An arginine projects from a helix of HxlR, an HTH-type transcriptional activator from Bacteroidota, right beside an oppositely charged aspartate. This pair belongs to the site facing our 90-residue minibinder.

Target sequence: MKKESSTNSANDTILQNYCNAHKILSKISGRWKVSILFALNENILSYSDFKTVLPSSITDRILAKQLKELQEAELIENNKDKTKSEYFLTETGKKVLSLLQFINELDFN

Starting binder: SNLTPEEQRKAQQFLDEFDYYYDRLTELVARKKGLTPDEAAEKYMDELAEGAEEQEDLVAQMVEAGASSDEIKAVLDQQAEAYFERVFLQ

Modelled complex:
Amino acid sequence: MKKESSTNSANDTILQNYCNAHKILSKISGRWKVSILFALNENILSYSDFKTVLPSSITDRILAKQLKELQEAELIENNKDKTKSEYFLTETGKKVLSLLQFINELDFN
Amino acid sequence: SNLTPEEQRKAQQFLDEFDYYYDRLTELVARKKGLTPDEAAEKYMDELAEGAEEQEDLVAQMVEAGASSDEIKAVLDQQAEAYFERVFLQ
Repeated sequence: MKKESSTNSANDTILQNYCNAHKILSKISGRWKVSILFALNENILSYSDFKTVLPSSITDRILAKQLKELQEAELIENNKDKTKSEYFLTETGKKVLSLLQFINELDFN
Repeated sequence: SNLTPEEQRKAQQFLDEFDYYYDRLTELVARKKGLTPDEAAEKYMDELAEGAEEQEDLVAQMVEAGASSDEIKAVLDQQAEAYFERVFLQ
């Protein structure tokens, strides 16, 4: 439901910030996306590399889906010209990883 | 948490059969293209995803109807061959 108790500039800014945060969270939602982004920290990985560094319970269908969604979100790219892919973080992906690293360091005692 | 135990079993069966199809199609493409399964999975990610998506309703219907895993896999094997012929033998 849209918040419309006021239409001033401050209210518009709050709504825009909420929409942006939601979009960021939706781009990294899911069990595997965070793990993939961390695995790409200062790394370039092939498809088969992900299968060695992620838990063995990940299936090819799930891995392919996660990589495609992260590519569509423009958080990762791969080398498009090769039989073996080389996946790496985009500049936006690096920013998102930095946010995740900060979150990972939070202590909720 | 909102699913009954029976609903959970059917949901898991659906996911298992869906993964079976994806893997079966990947192995078929790998064999026909002279690739390893991982190479095929990387190279044909979009085609494999589209192929699996086409089977979603069929798998769900068979699981809901109580078909055995053997029955479902036999149908999915035929579907994988048909998809390969349609999409990869252009």

None of these binders has been made or tested; all structures and outcomes are computed rather than measured.

The binder's first helix lies against target Thr59, Asp60 and Arg61, while its second spans target Tyr47, Lys51, Ala64, Lys68 and Ser85. Each candidate mutates the current lead, initially the starting binder.

## Candidate 1: Tyr22Met and Glu42Ser

Is Tyr22Met with Glu42Ser enhancing, neutral or detrimental for predicted affinity?

Result: Strongly detrimental. In the current lead, first-helix Tyr22 rests against target Asp60 and Arg61, while second-helix Glu42 touches target Tyr47 and hydrogen-bonds to Ser85's backbone. The candidate has no reliable modelled placement, and neither mutation can be blamed alone.

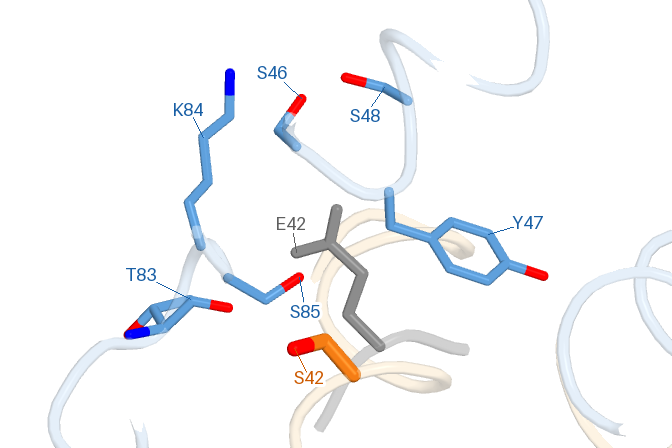
Glu42Ser overlaid on the earlier pose, with the old side chain gray, the new one orange and target residues, including Tyr47 and Ser85, blue. In every panel, a dashed line is a polar contact in that particular model; the text follows the consensus of the predictions, so the two can differ.

## Candidate 2: Tyr22Phe

True or false: Tyr22Phe is predicted to outperform the current lead?

Result: False, it underperforms. Phenylalanine keeps the ring that meets target Asp60 and Arg61, yet the docking becomes uncertain. The missing hydroxyl may suit those charged neighbours.

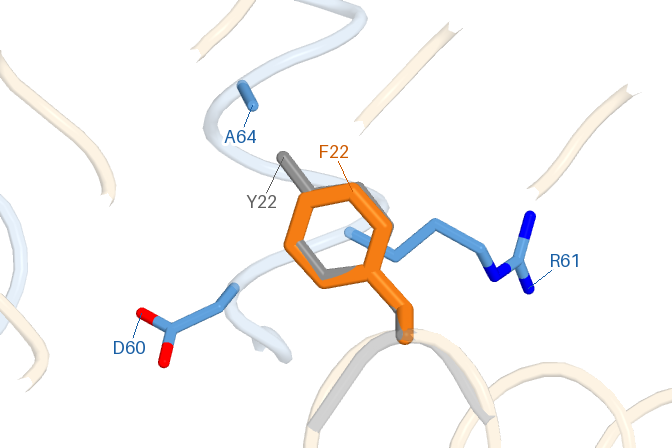
Tyr22Phe overlaid on the earlier pose, near target Asp60, Arg61 and Ala64.

## Candidate 3: Tyr22Gln and Asp38His

Do Tyr22Gln and Asp38His together weaken predicted binding?

Result: Yes, severely. Asp38, on the binder's second helix, touches target Ser48 and forms a salt bridge with Lys51, though it sits near like-charged Asp60. This candidate loses both that acid and its Tyr22 ring, and no dependable structure shows which matters more.

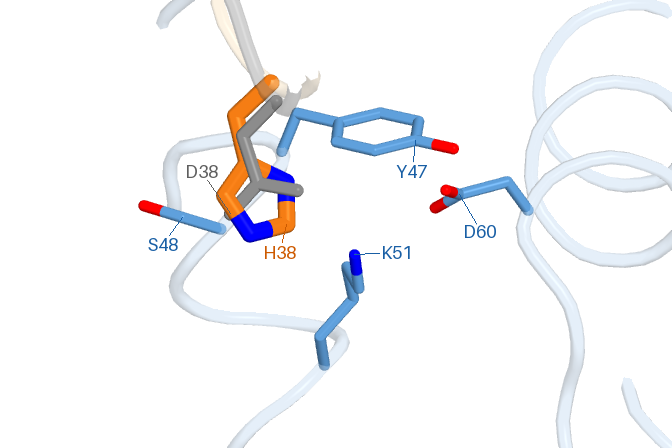
Asp38His overlaid on the earlier pose, near target Ser48, Lys51 and Asp60.

## Candidate 4: Asp38Ala

Does Asp38Ala retain, exceed or fall short of the current lead's predicted binding?

Result: It falls far short. The modelled complex is unreliable, but alanine is probably too short to reach target Ser48 and Lys51, outweighing any relief from repulsion by Asp60.

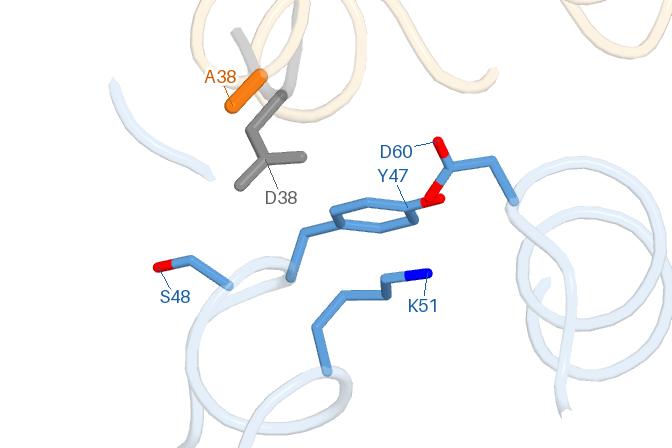
Asp38Ala beside target Ser48, Lys51 and Asp60.

## Candidate 5: Ala41Phe

Is Ala41Phe's computed effect on affinity enhancing, neutral or detrimental?

Result: Highly detrimental. The binder's small Ala41, on the second helix, nestles against target Tyr47. With phenylalanine no convincing arrangement emerges, perhaps because the rigid ring does not fit.

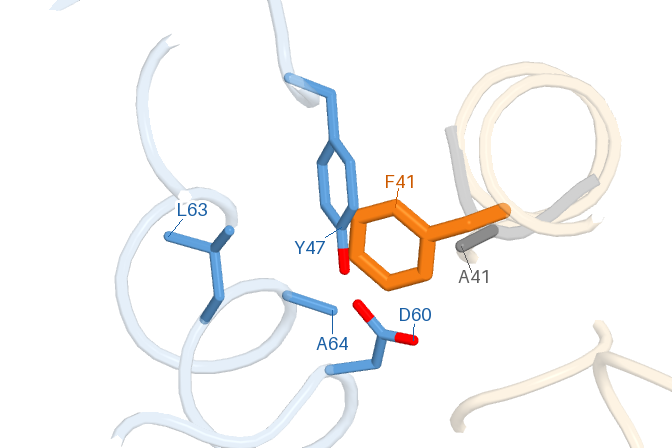
Ala41Phe overlaid on the earlier pose, near target Tyr47, Asp60 and Ala64.

## Candidate 6: Glu42Val

True or false: Glu42Val is expected to bind better than the current lead?

Result: False, it does far worse. Valine's short, nonpolar side chain cannot hydrogen-bond to target Ser85 and probably offers little surface in exchange. Where this binder would sit is unclear.

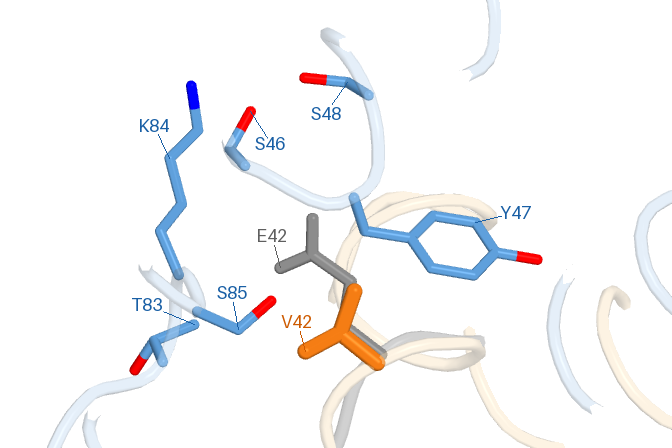
Glu42Val overlaid on the earlier pose, near target Tyr47 and Ser85.

## Candidate 7: Asp38Met

Does Asp38Met weaken modelled binding?

Result: No, binding looks unaffected, and the current lead stays. Methionine lies against target Tyr47, Ser48 and Lys51. The salt bridge to Lys51 disappears, as does one between binder Asp46 and target Lys68. Broader packing, which alanine cannot supply, and less repulsion from target Asp60 may compensate.

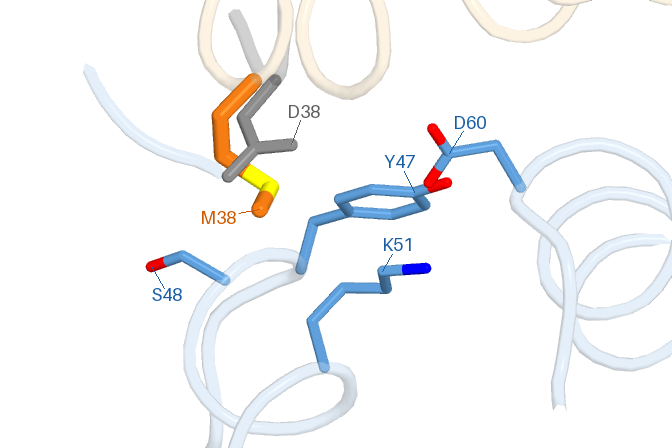
Asp38Met among target Tyr47, Ser48, Lys51 and Asp60.

## Candidate 8: Asp19Ser

Does Asp19Ser match, exceed or fall short of the current lead's computed affinity?

Result: It falls short by a wide margin. First-helix Asp19 hydrogen-bonds to target Thr59 and pairs with the charge of Arg61. Neutral serine cannot form that salt bridge, which may explain why the candidate finds no trustworthy position.

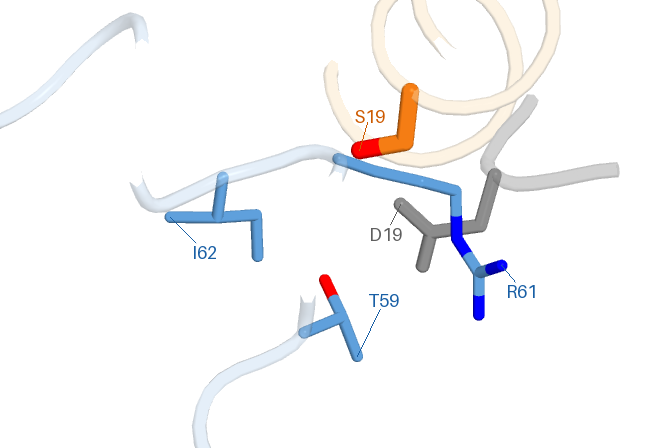
Asp19Ser beside target Thr59, Arg61 and Ile62.

## Candidate 9: Leu15Asp

How does Leu15Asp classify for predicted affinity: enhancing, neutral or detrimental?

Result: Enhancing, and it becomes the current lead. At this first-helix position, both leucine and aspartate only graze target Arg61, and binder Asp46 loses its salt bridge to target Lys68. The contacts do not explain the gain, though longer-range attraction to the arginine is plausible.

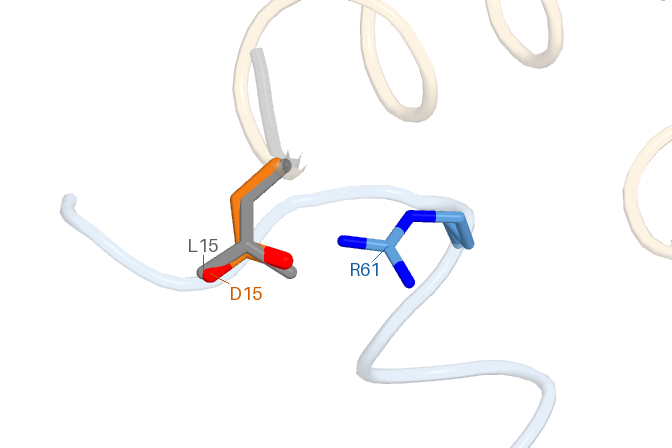
Leu15Asp near target Arg61.

## Candidate 10: Ala41Ile

True or false: Ala41Ile beats the current lead in predicted binding?

Result: True, and it is carried forward with Leu15Asp. Alanine now touches target Tyr47 and Asp60, and isoleucine keeps both, probably filling the space better without phenylalanine's bulk. Binder Asp38 shifts its packing from target Lys51 to Tyr47, and binder Asp46 regains its bridge to target Lys68.

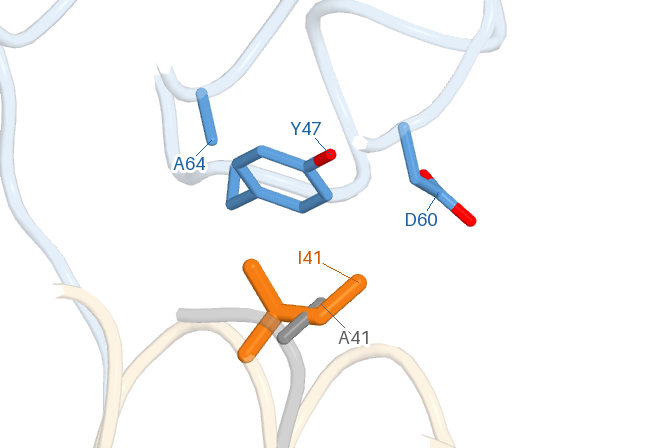
Ala41Ile beside target Tyr47, Asp60 and Ala64.

## Candidate 11: Ala49Val

Is Ala49Val expected to weaken binding?

Result: No, binding looks about the same, so alanine stays. Second-helix Ala49 has no steady contact, whereas valine reaches target Ala64 and Lys68. Binder Met45 also meets target Leu67, and binder Glu53 forms a salt bridge with target Lys65. Why these additions bring no benefit is unclear.

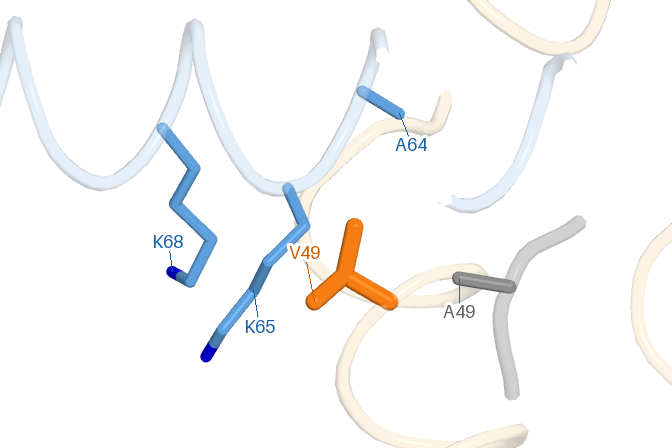
Ala49Val beside target Ala64, Lys65 and Lys68.

## Candidate 12: Glu42Gln

Does Glu42Gln retain, exceed or fall short of the current lead's modelled binding?

Result: It falls far short. Binder Glu42 now hydrogen-bonds to target Ser85 and the backbone of Tyr47. Glutamine is similar in size but yields no credible complex, suggesting that a neutral amide is a poorer acceptor for these bonds.

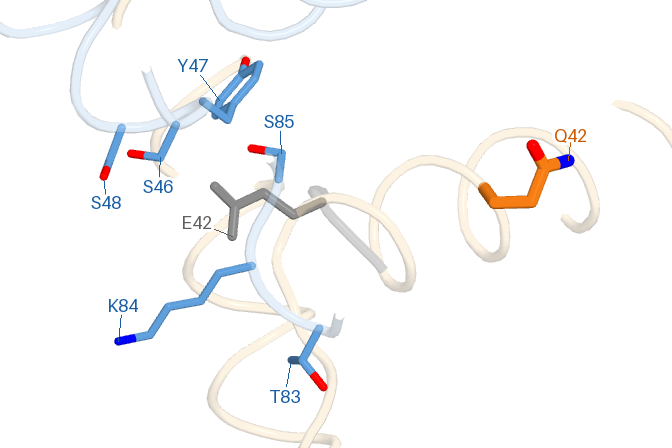
Glu42Gln overlaid on the earlier pose, near target Tyr47 and Ser85.

## Candidate 13: Asp19Tyr

Is Asp19Tyr enhancing, neutral or detrimental for computed affinity?

Result: Severely detrimental. A large neutral ring replaces the compact acid that engages target Thr59 and Arg61. The binding geometry is uncertain, but lost charge and crowding could both contribute.

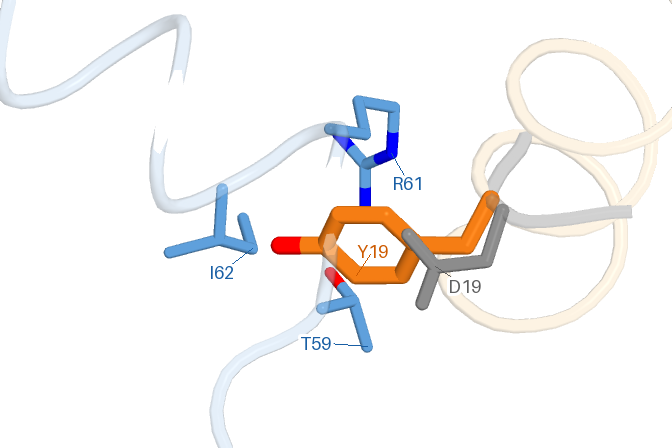
Asp19Tyr overlaid on the earlier pose, near target Thr59 and Arg61.

## Candidate 14: Asp19Gln

True or false: Asp19Gln is predicted to outperform the current lead?

Result: False, it underperforms badly. Glutamine hydrogen-bonds to both target Thr59 and Arg61, but the salt bridge is gone. Taken with serine and tyrosine, this suggests that the negative charge itself matters.

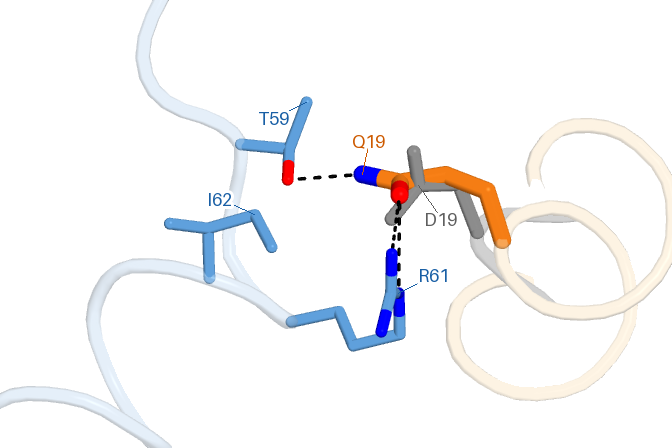
Asp19Gln beside target Thr59, Arg61 and Ile62.

## Candidate 15: Phe18Met

Does Phe18Met weaken predicted binding?

Result: No, it strengthens it, and joins the current lead. Both side chains lean on target Arg61 from the binder's first helix, but flexible methionine may follow the arginine's shape more closely. Binder Ala49 also gains contact with target Lys68.

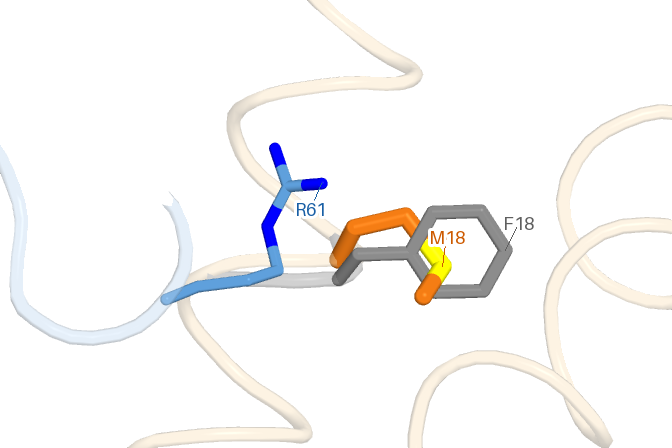
Phe18Met beside target Arg61.

## Candidate 16: Tyr21Phe and Glu42Trp

Does Tyr21Phe with Glu42Trp retain, exceed or fall short of the current lead's expected affinity?

Result: It exceeds it, and both mutations are kept. First-helix position 21 makes no lasting target contact with either ring. Tryptophan trades glutamate's hydrogen bonds for packing across target Thr83, Lys84 and Ser85, perhaps supplying surface that valine and glutamine lack. Binder Asp38 gains a hydrogen bond to target Ser48, and binder Met45 reaches target Lys68. Neither mutation appears alone, so the credit cannot be divided.

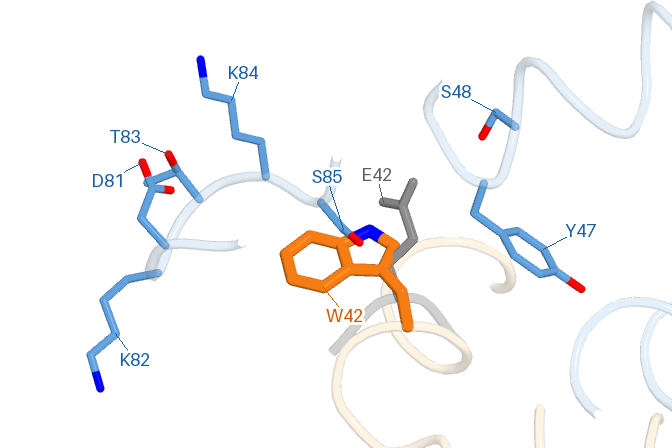
Glu42Trp beside target Thr83, Lys84 and Ser85.

## Candidate 17: Tyr22Leu

Is Tyr22Leu's predicted effect on affinity enhancing, neutral or detrimental?

Result: Strongly detrimental. Leucine still touches target Asp60 and Arg61, and binder Asp19 even adds packing against that arginine, so the contacts do not explain the drop. Given phenylalanine's milder loss, tyrosine's ring and hydroxyl probably both contribute.

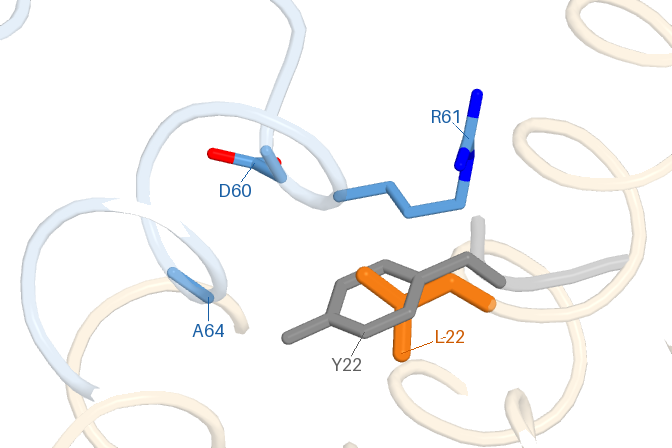
Tyr22Leu beside target Asp60, Arg61 and Ala64.

## What HxlR wants from a binder

Candidate 16 is the best overall, carrying Leu15Asp, Phe18Met, Tyr21Phe, Ala41Ile and Glu42Trp. Its interface is confidently modelled, and it is predicted to bind far better than the start.

Final sequence: SNLTPEEQRKAQQFDDEMDYFYDRLTELVARKKGLTPDEAIWKYMDELAEGAEEQEDLVAQMVEAGASSDEIKAVLDQQAEAYFERVFLQ

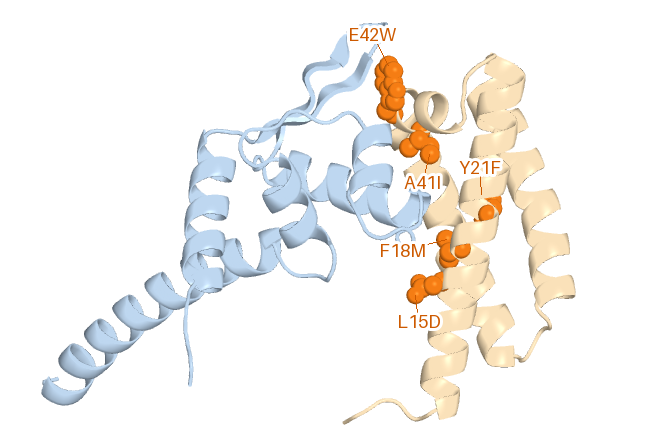
The final complex, with the target pale blue, the binder pale orange and side chains that differ from the start as orange spheres.

On the binder's first helix, the predictions favor surrounding target Arg61 with acids and close packing. Asp19 and, in the final model, Asp15 form salt bridges to it, while Met18 and Tyr22 rest against it.

On the second helix, they favor medium-sized, hydrophobic Ile41 against target Tyr47, and aspartate or methionine at position 38 to reach target Ser48 and Lys51. Position 42 suits hydrogen-bonding glutamate or, alongside Phe21, a broad tryptophan. Binder Met45 and Asp46 add packing and a salt bridge at target Lys68, though neither is varied here.

The predictions argue against neutralizing the binder's Asp19, replacing Tyr22, trimming position 38 to alanine, putting phenylalanine at 41, or using valine or glutamine at 42.